# Fitting a minibinder to a TlpA family reductase

How can a small protein cover an oily patch while accommodating the charges around it? This site on a TlpA family protein disulfide reductase from Acidobacteriota poses that problem, with phenylalanine, methionine and other nonpolar residues lying near acidic and basic ones.

Target sequence: MKTLATAAFLTAILTLSLSAQSSVPVGSAAPAFSGVSMDGIQIDLDDLRGSVVVLTFWSTRCSICHTEMPKVNSLVGDYDRRKVAFLSLTMENSEKINSYLRRNRLASEILPDSFGVVLKYADRGSNGVINMGFPAYFVIDKDGIVQHRSSGYDKTPQVAAAIDELVTR

Starting binder, 87 residues: SERRRLRRRLLRLLRRHTVDGEVVNFDGDAQREFIEILDALAAVEGPTGRSAAEALRELDPSDPAVDFVIAYVREDLAEAIEEEEAA

Predicted complex (target, then binder):
């Protein structure tokens, strides 16, 4: 009796420990959000059910992002926009993004002023400190479940592989 | 200008509440003062979209995520001052 209860307790602890390492682990529901794009379009994540959604969190101050965002543009061009939605989210305001776009191109929909979304998606360390390395990618399936996440250099092949798997389901 | 005055107020508030890049003595009064200045800046800088003030409104002042918001505000202010001085 007591040993069976102890075994069940240990199993629950291990499950909780894995969940505590990431705020938005693979297999979890993507946190809801809404915002207005640079084009003035109201975007609500829940309205994108039925499509694969790719989120890219980035910043104009991020040197890795300057190298990687052109690769994301190529990725956007590879998919039917009715089946795959690409959203790029930044904490920066629209004025700063307009300045960036005078010399740079982004093919995805751009959501400025995304502090609240970053706080929902970023990892929390054991001390509660926010950690998010840019660019950060989340691939969300047609049912709103996160199926892939990655960050940093040279991750767009993994993002593409996730999209390819999810669009066929 | 009003923008420059508000940026100076924000800079003084940041110096009061950060030491070596770490947020210190951040309570409800500090949070309210940050929000007031950030809202005022949004009104003179073109307040379309969400702001750091909205993020702070949703956070308990003891939440470690405050460090993330304040670090961004400090970085953004430093850039804004540098751009203003170059003009």
């Amino acid at each position: 009796m007591k040993t069976l209860a102890t075994a069940a307790f240990l199993t629950a602890i291990l499950t909780l420990s894995l969940s505590a390492q990431s705020s938005v682990p693979v297999g979890s529901a993507a946190p809801a959000f809404s915002g207005v794009s640079m084009d003035g379009i109201q975007i609500d994540l829940d309205d994108l059910r039925g499509s694969v959604v790719v989120l890219t969190f980035w910043s104009t101050r991020c040197s890795i992002c300057h190298t990687e965002m052109p690769k994301v543009n190529s990725l956007v061009g590879d998919y039917d926009r009715r089946k795959v939605a690409f959203l790029s989210l930044t904490m920066e305001n629209s004025e700063k993004i307009n300045s960036y776009l005078r010399r740079n191109r982004l093919a995805s929909e751009i959501l400025p002023d995304s502090f609240g979304v970053v706080l929902k998606y970023a990892d929390r360390g054991s001390n509660g400190v926010i950690n998010m390395g840019f660019p950060a990618y989340f691939v969300i399936d047609k049912d709103g479940i996160v199926q892939h996440r990655s960050s940093g250099y040279d991750k767009t092949p993994q993002v593409a592989a996730a999209i390819d798997e999810l669009v066929t389901r | 200008s009003e923008r420059r005055r508000l940026r100076r107020r924000l800079l003084r508030l940041l110096r009061r509440h950060t030491v070596d890049g770490e947020v210190v003595n951040f309570d409800g009064d500090a949070q309210r003062e940050f929000i007031e200045i950030l809202d005022a800046l949004a009104a003179v800088e073109g307040p379309t979209g969400r702001s750091a003030a909205e993020a702070l409104r949703e956070l308990d002042p003891s939440d470690p995520a405050v460090d993330f918001v304040i670090a961004y505000v400090r970085e953004d202010l430093a850039e804004a001052i540098e751009e203003e001085e170059a003009a």

All structures and outcomes here are computed, and experiments might tell a different story. Each design modifies the template, the best binder so far. Replacements are always in the binder, and the partners they touch belong to the target.

## 1. T48H

Binder loop residue T48 only grazes the target's D113. What does histidine do here?

The design ranks about level with the template, which stays. H48 packs against S94 and D113, but binder D76 loses its salt bridge to R61, so gain and loss may cancel.

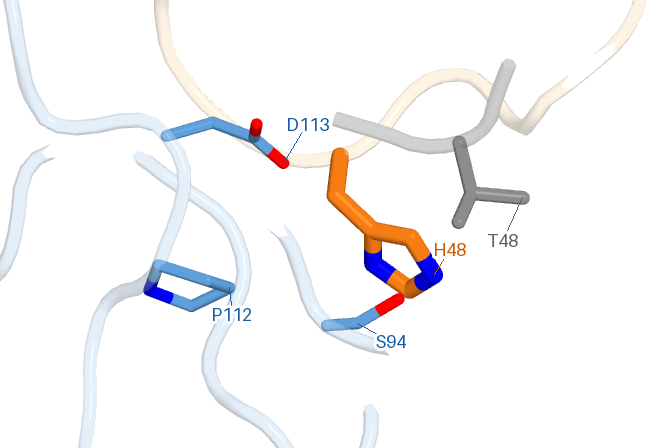
T48H near target S94, P112 and D113, with the old side chain gray, the new one orange and target residues blue. Each close-up shows one of several predicted models, with close polar atoms joined by dashes; a bond that most other predictions lack is treated as absent in the text.

## 2. S51G

S51, in helix 3, makes faint contact with the target's F115. What follows from removing its side chain?

Binding is predicted to improve, and this becomes the template. The G51 backbone hydrogen-bonds to D113, and binder V73 now reaches F115. Glycine probably lets the main chain approach more closely.

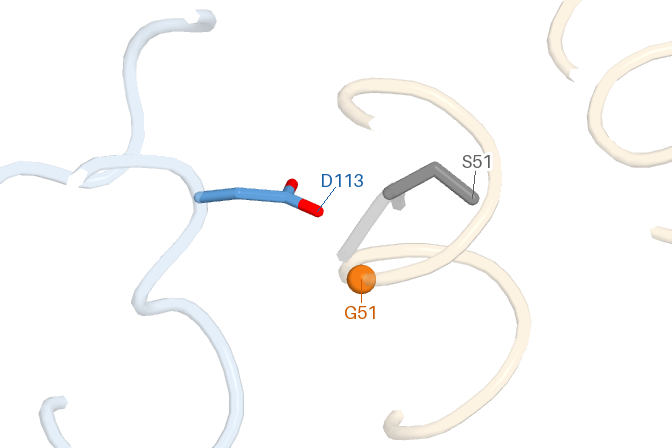
S51G beside target D113.

## 3. Y72E

Y72, in helix 4, lies against the target's M91, E92 and F115. How does glutamate compare?

It ranks lower and is dropped. E72 forms a salt bridge with R61 and still touches M91, but no longer F115. A negative charge beside nonpolar surface and acidic E92 may cost more than the bridge returns.

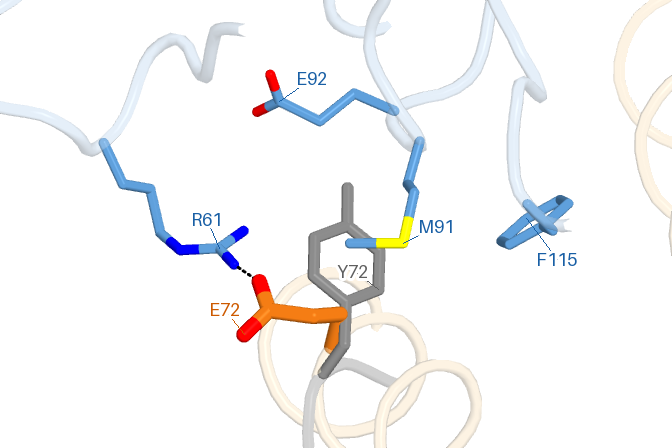
Y72E with target R61, M91, E92 and F115.

## 4. E75L

E75, in helix 4, has no lasting contact with the target. Does leucine change anything?

The replacement is predicted to boost binding and is kept. L75 packs on the target's R61. Arginine has a hydrocarbon stretch below its charged tip, which likely suits a nonpolar neighbor.

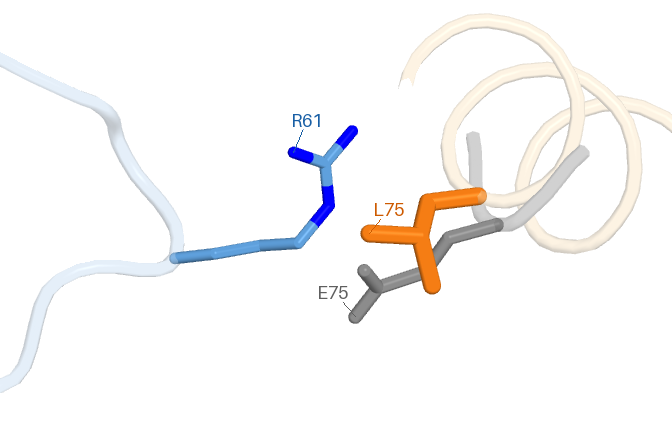
E75L next to target R61.

## 5. T48H + Y72N + E79D

In this template, T48 hydrogen-bonds to the target's S94 and touches P112. On helix 4, Y72 covers M91 and F115, while E79 pairs with R61 and K96. How do the three replacements fare together?

The design ranks higher and becomes the template. H48 hydrogen-bonds to the backbone of V36 and S37 and packs on V36, S94 and P112. Uncharged N72 retains both of tyrosine's partners, and D79 keeps both bridges while packing on K96. The histidine bonds look useful, but T48H alone made no difference on an earlier template, and no single replacement can take the credit.

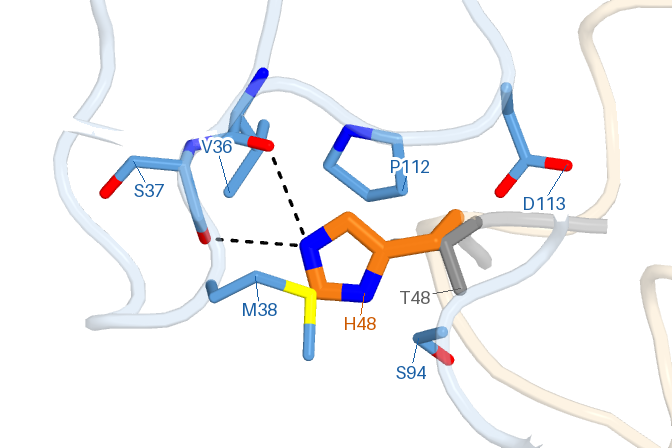
T48H among target V36, S37, M38, S94, P112 and D113.

## 6. L59Q + D63G + E83K

In a binder loop, L59 rests on the target's L119 and D63 forms a salt bridge with R124. E83, in helix 4, brushes E95. What is the combined effect?

Predicted binding falls sharply, so the template stands. None of the new residues holds a steady contact, and binder P64 and A65 lose V129 and I130. Removing both a nonpolar contact and a charge pair plausibly loosens this end of the interface.

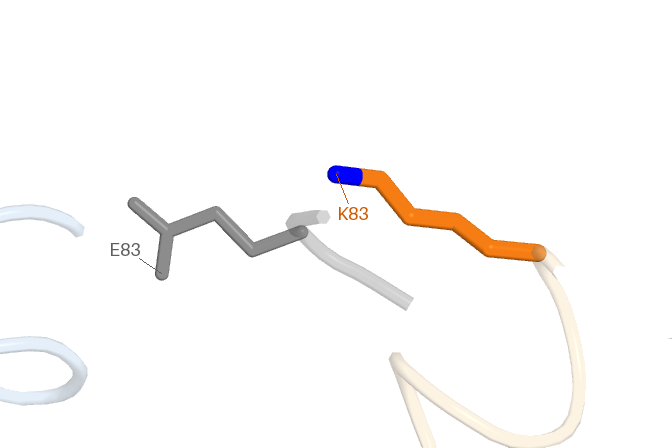
E83K, with the old binder laid onto the new pose and no target residue close enough to draw.

## 7. G51W + F68W

G51 sits lightly against the target's D113 and F115, while F68, in helix 4, packs among M91, V118, L119 and I130. What happens with tryptophan at both?

This design ranks far lower and is set aside. No reliable bound arrangement emerges, leaving no contacts to interpret. Crowding at either position is a reasonable guess.

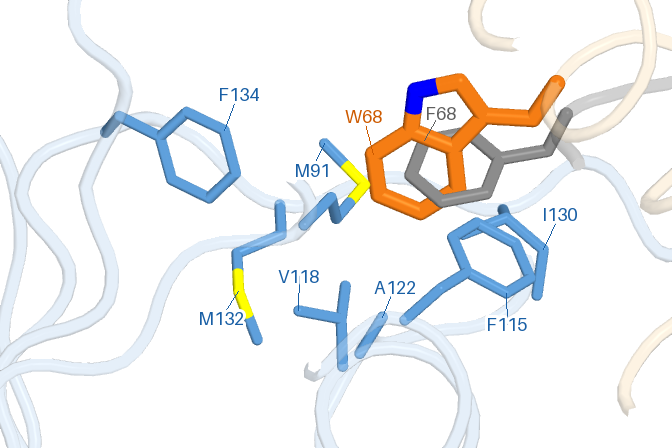
F68W with target M91, F115, V118, A122, I130, M132 and F134.

## 8. A52L

A52, in helix 3, packs on the target's F115. How does a larger nonpolar side chain perform?

It is predicted to diminish binding greatly and is not kept. L52 still touches F115, but binder H48 loses its hold on V36, and binder R7 loses its bridge to E95. The extra bulk probably displaces nearby parts of the binder.

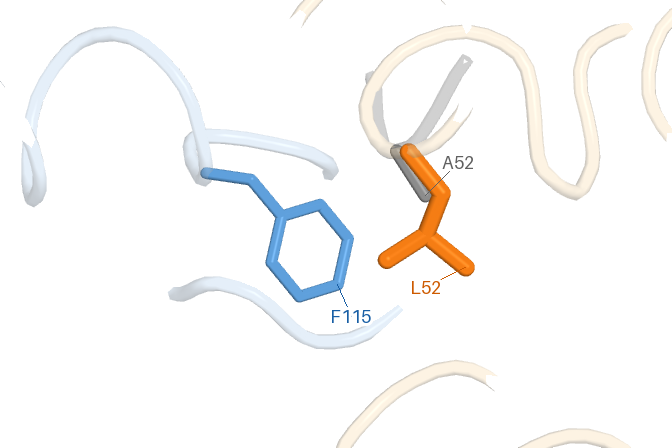
A52L against target F115.

## 9. G49Y + V69L + V73F

Loop residue G49 hydrogen-bonds through its backbone to the target's D113. In helix 4, V69 touches F115 and L119, and V73 touches F115. What comes of enlarging all three?

The result ranks well below the template, which remains. Y49 has no steady partner, L69 and F73 merely keep the existing ones, and H48 trades its V36 and S37 bonds for one to D113. The loop appears to shift, though the cause cannot be assigned to one replacement.

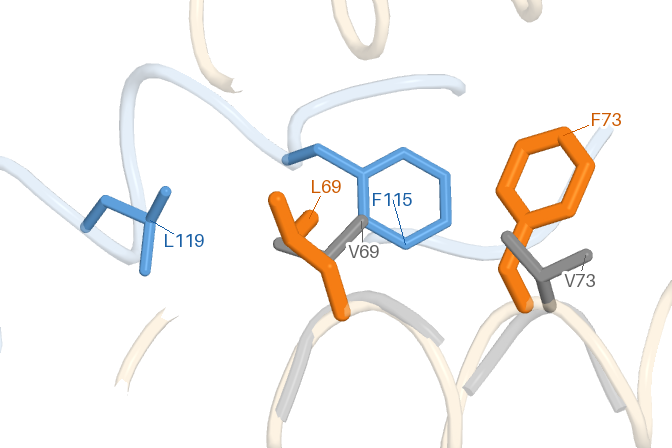
V69L and V73F with target F115 and L119.

## 10. L59I + A65V + D79P

L59 packs on the target's L119, A65 in helix 4 packs on I130, and D79 bridges to R61 and K96. Where does this combination rank?

It ranks far lower and is discarded. V65 keeps I130, but I59 hardly reaches L119 and P79 forms neither bridge. Proline removes the charge and may also distort helix 4.

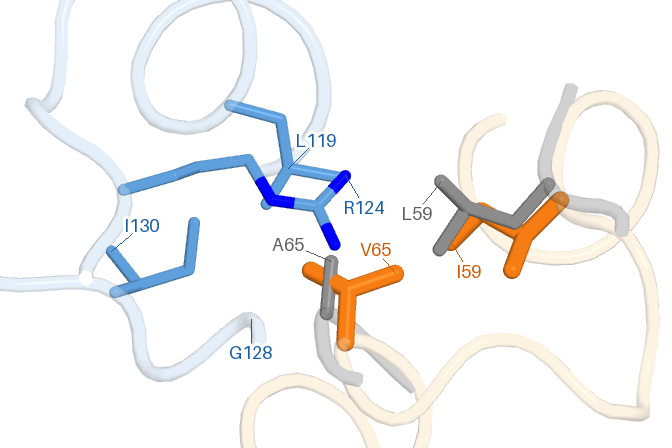
A65V and L59I near target L119, R124, G128 and I130.

## 11. F26H + F68Y

Loop residue F26 has no steady target partner, whereas F68 contacts M91, V118, L119 and I130. What do more polar rings do?

They are predicted to boost binding, and both join the template. Y68 retains all four partners and H26 gains none, so the contacts leave the improvement unexplained.

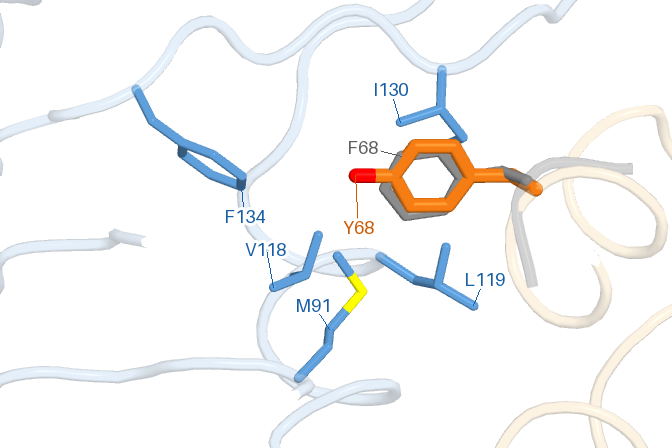
F68Y amid target M91, V118, L119, I130 and F134.

## 12. H48M + A52I + D63Q

H48 bonds to the target's V36 and S37 backbone, A52 touches F115, and D63 pairs with R124. How does the binder respond to replacing them together?

Its rank drops steeply, no trustworthy complex is predicted, and the template is unchanged. Methionine cannot reproduce histidine's hydrogen bonds, glutamine lacks the charge, and isoleucine adds bulk where leucine fared poorly. Any of these could contribute.

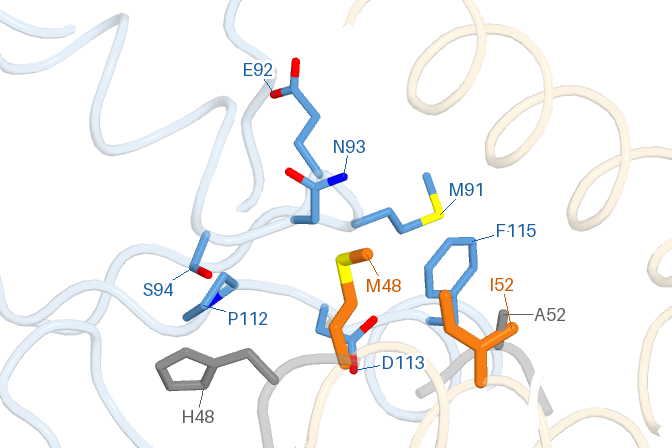
H48M and A52I, with the variant laid onto the earlier design's pose, near target M91, E92, N93, S94, P112, D113 and F115.

## 13. A52G + E83K

A52 packs on the target's F115, and E83 now forms a salt bridge with R102. What happens when one shrinks and the other reverses charge?

The pair is predicted to diminish binding and is dropped. G52 scarcely contacts D113 and F115. K83 bridges to E95 but sits near the positive R102. Lost packing, repulsion or both may be responsible.

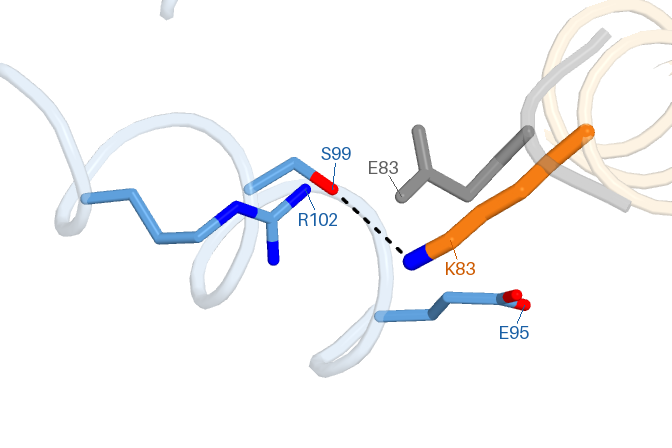
E83K with target E95, S99 and R102.

## 14. G51S + V69F

The G51 backbone bonds to the target's D113, and V69 packs on F115 and L119. How do serine and phenylalanine fare?

They rank much lower, and the template holds. S51 bonds to the D113 backbone and F69 adds M91. However, binder R50 loses its bond to D113, and Y68 loses V118 and L119. The larger side chains seem to gain contacts at their neighbors' expense.

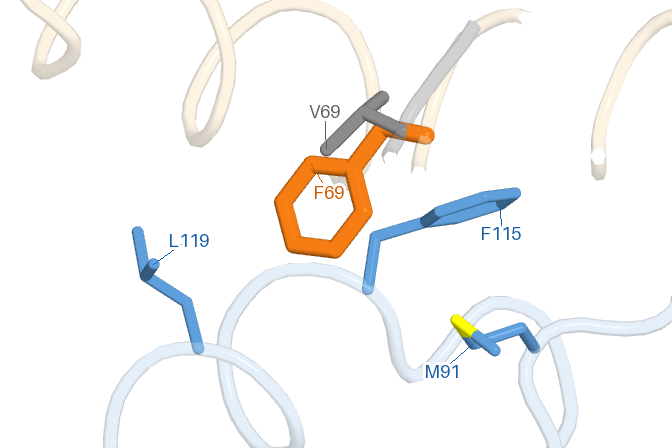
V69F with target M91, F115 and L119.

## 15. D67E + I70L

Neither D67 nor I70, both in helix 4, steadily touches the target. Do conservative replacements here matter?

The design ranks higher and is adopted. Neither new residue gains a target contact. Glutamate and leucine generally favor helices more than aspartate and isoleucine, so a steadier helix 4 is one possible explanation.

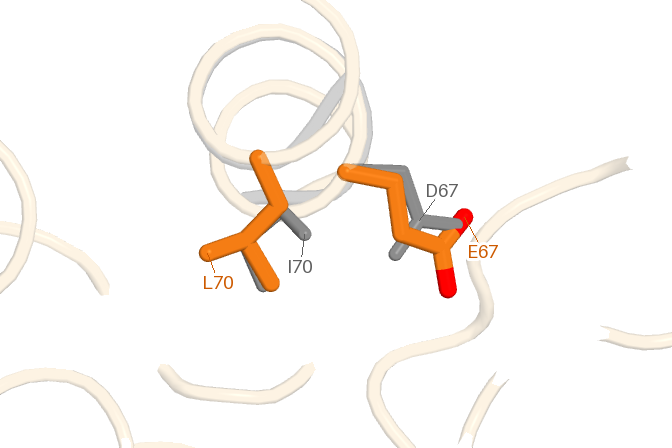
D67E and I70L, with no target residue close enough to draw.

## What the target wants

Design 15 is the best overall and ranks far above the start, with a confidently predicted interface. It carries F26H + T48H + S51G + D67E + F68Y + I70L + Y72N + E75L + E79D.

Final binder: SERRRLRRRLLRLLRRHTVDGEVVNHDGDAQREFIEILDALAAVEGPHGRGAAEALRELDPSDPAVEYVLANVRLDLADAIEEEEAA

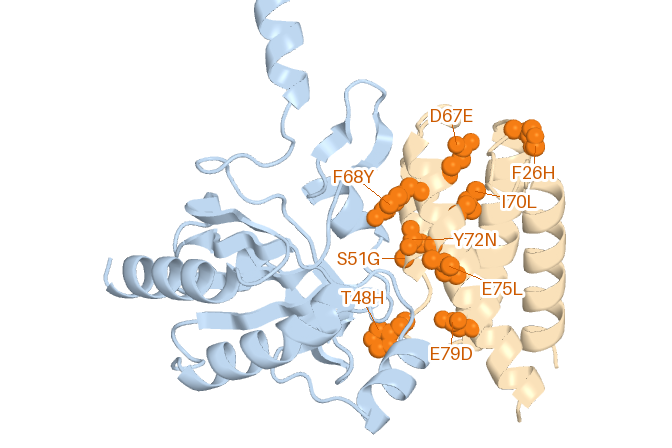
The final complex, with the target pale blue, the binder pale orange and side chains that differ from the start as orange spheres.

The predictions favor closely fitted nonpolar packing over the target's M91, F115, V118, L119 and I130. In the binder, that means tyrosine or phenylalanine at 68, leucine at 59, alanine at 52 and 65, and valine at 69 and 73. Uncharged asparagine is accepted at 72.

Around this patch, they favor binder G51 for backbone bonding to D113 and H48 against the V36 and S37 backbone. Acidic binder residues at 63, 76 and 79 meet the target's R124, R61 and K96, while leucine at 75 packs on R61.

The clearest things to avoid are extra bulk at binder position 52 and glutamate at 72. Designs that enlarge 49, 51, 69 or 73, or remove the charge at 63 or 79, also rank far lower, although those replacements appear only in combinations.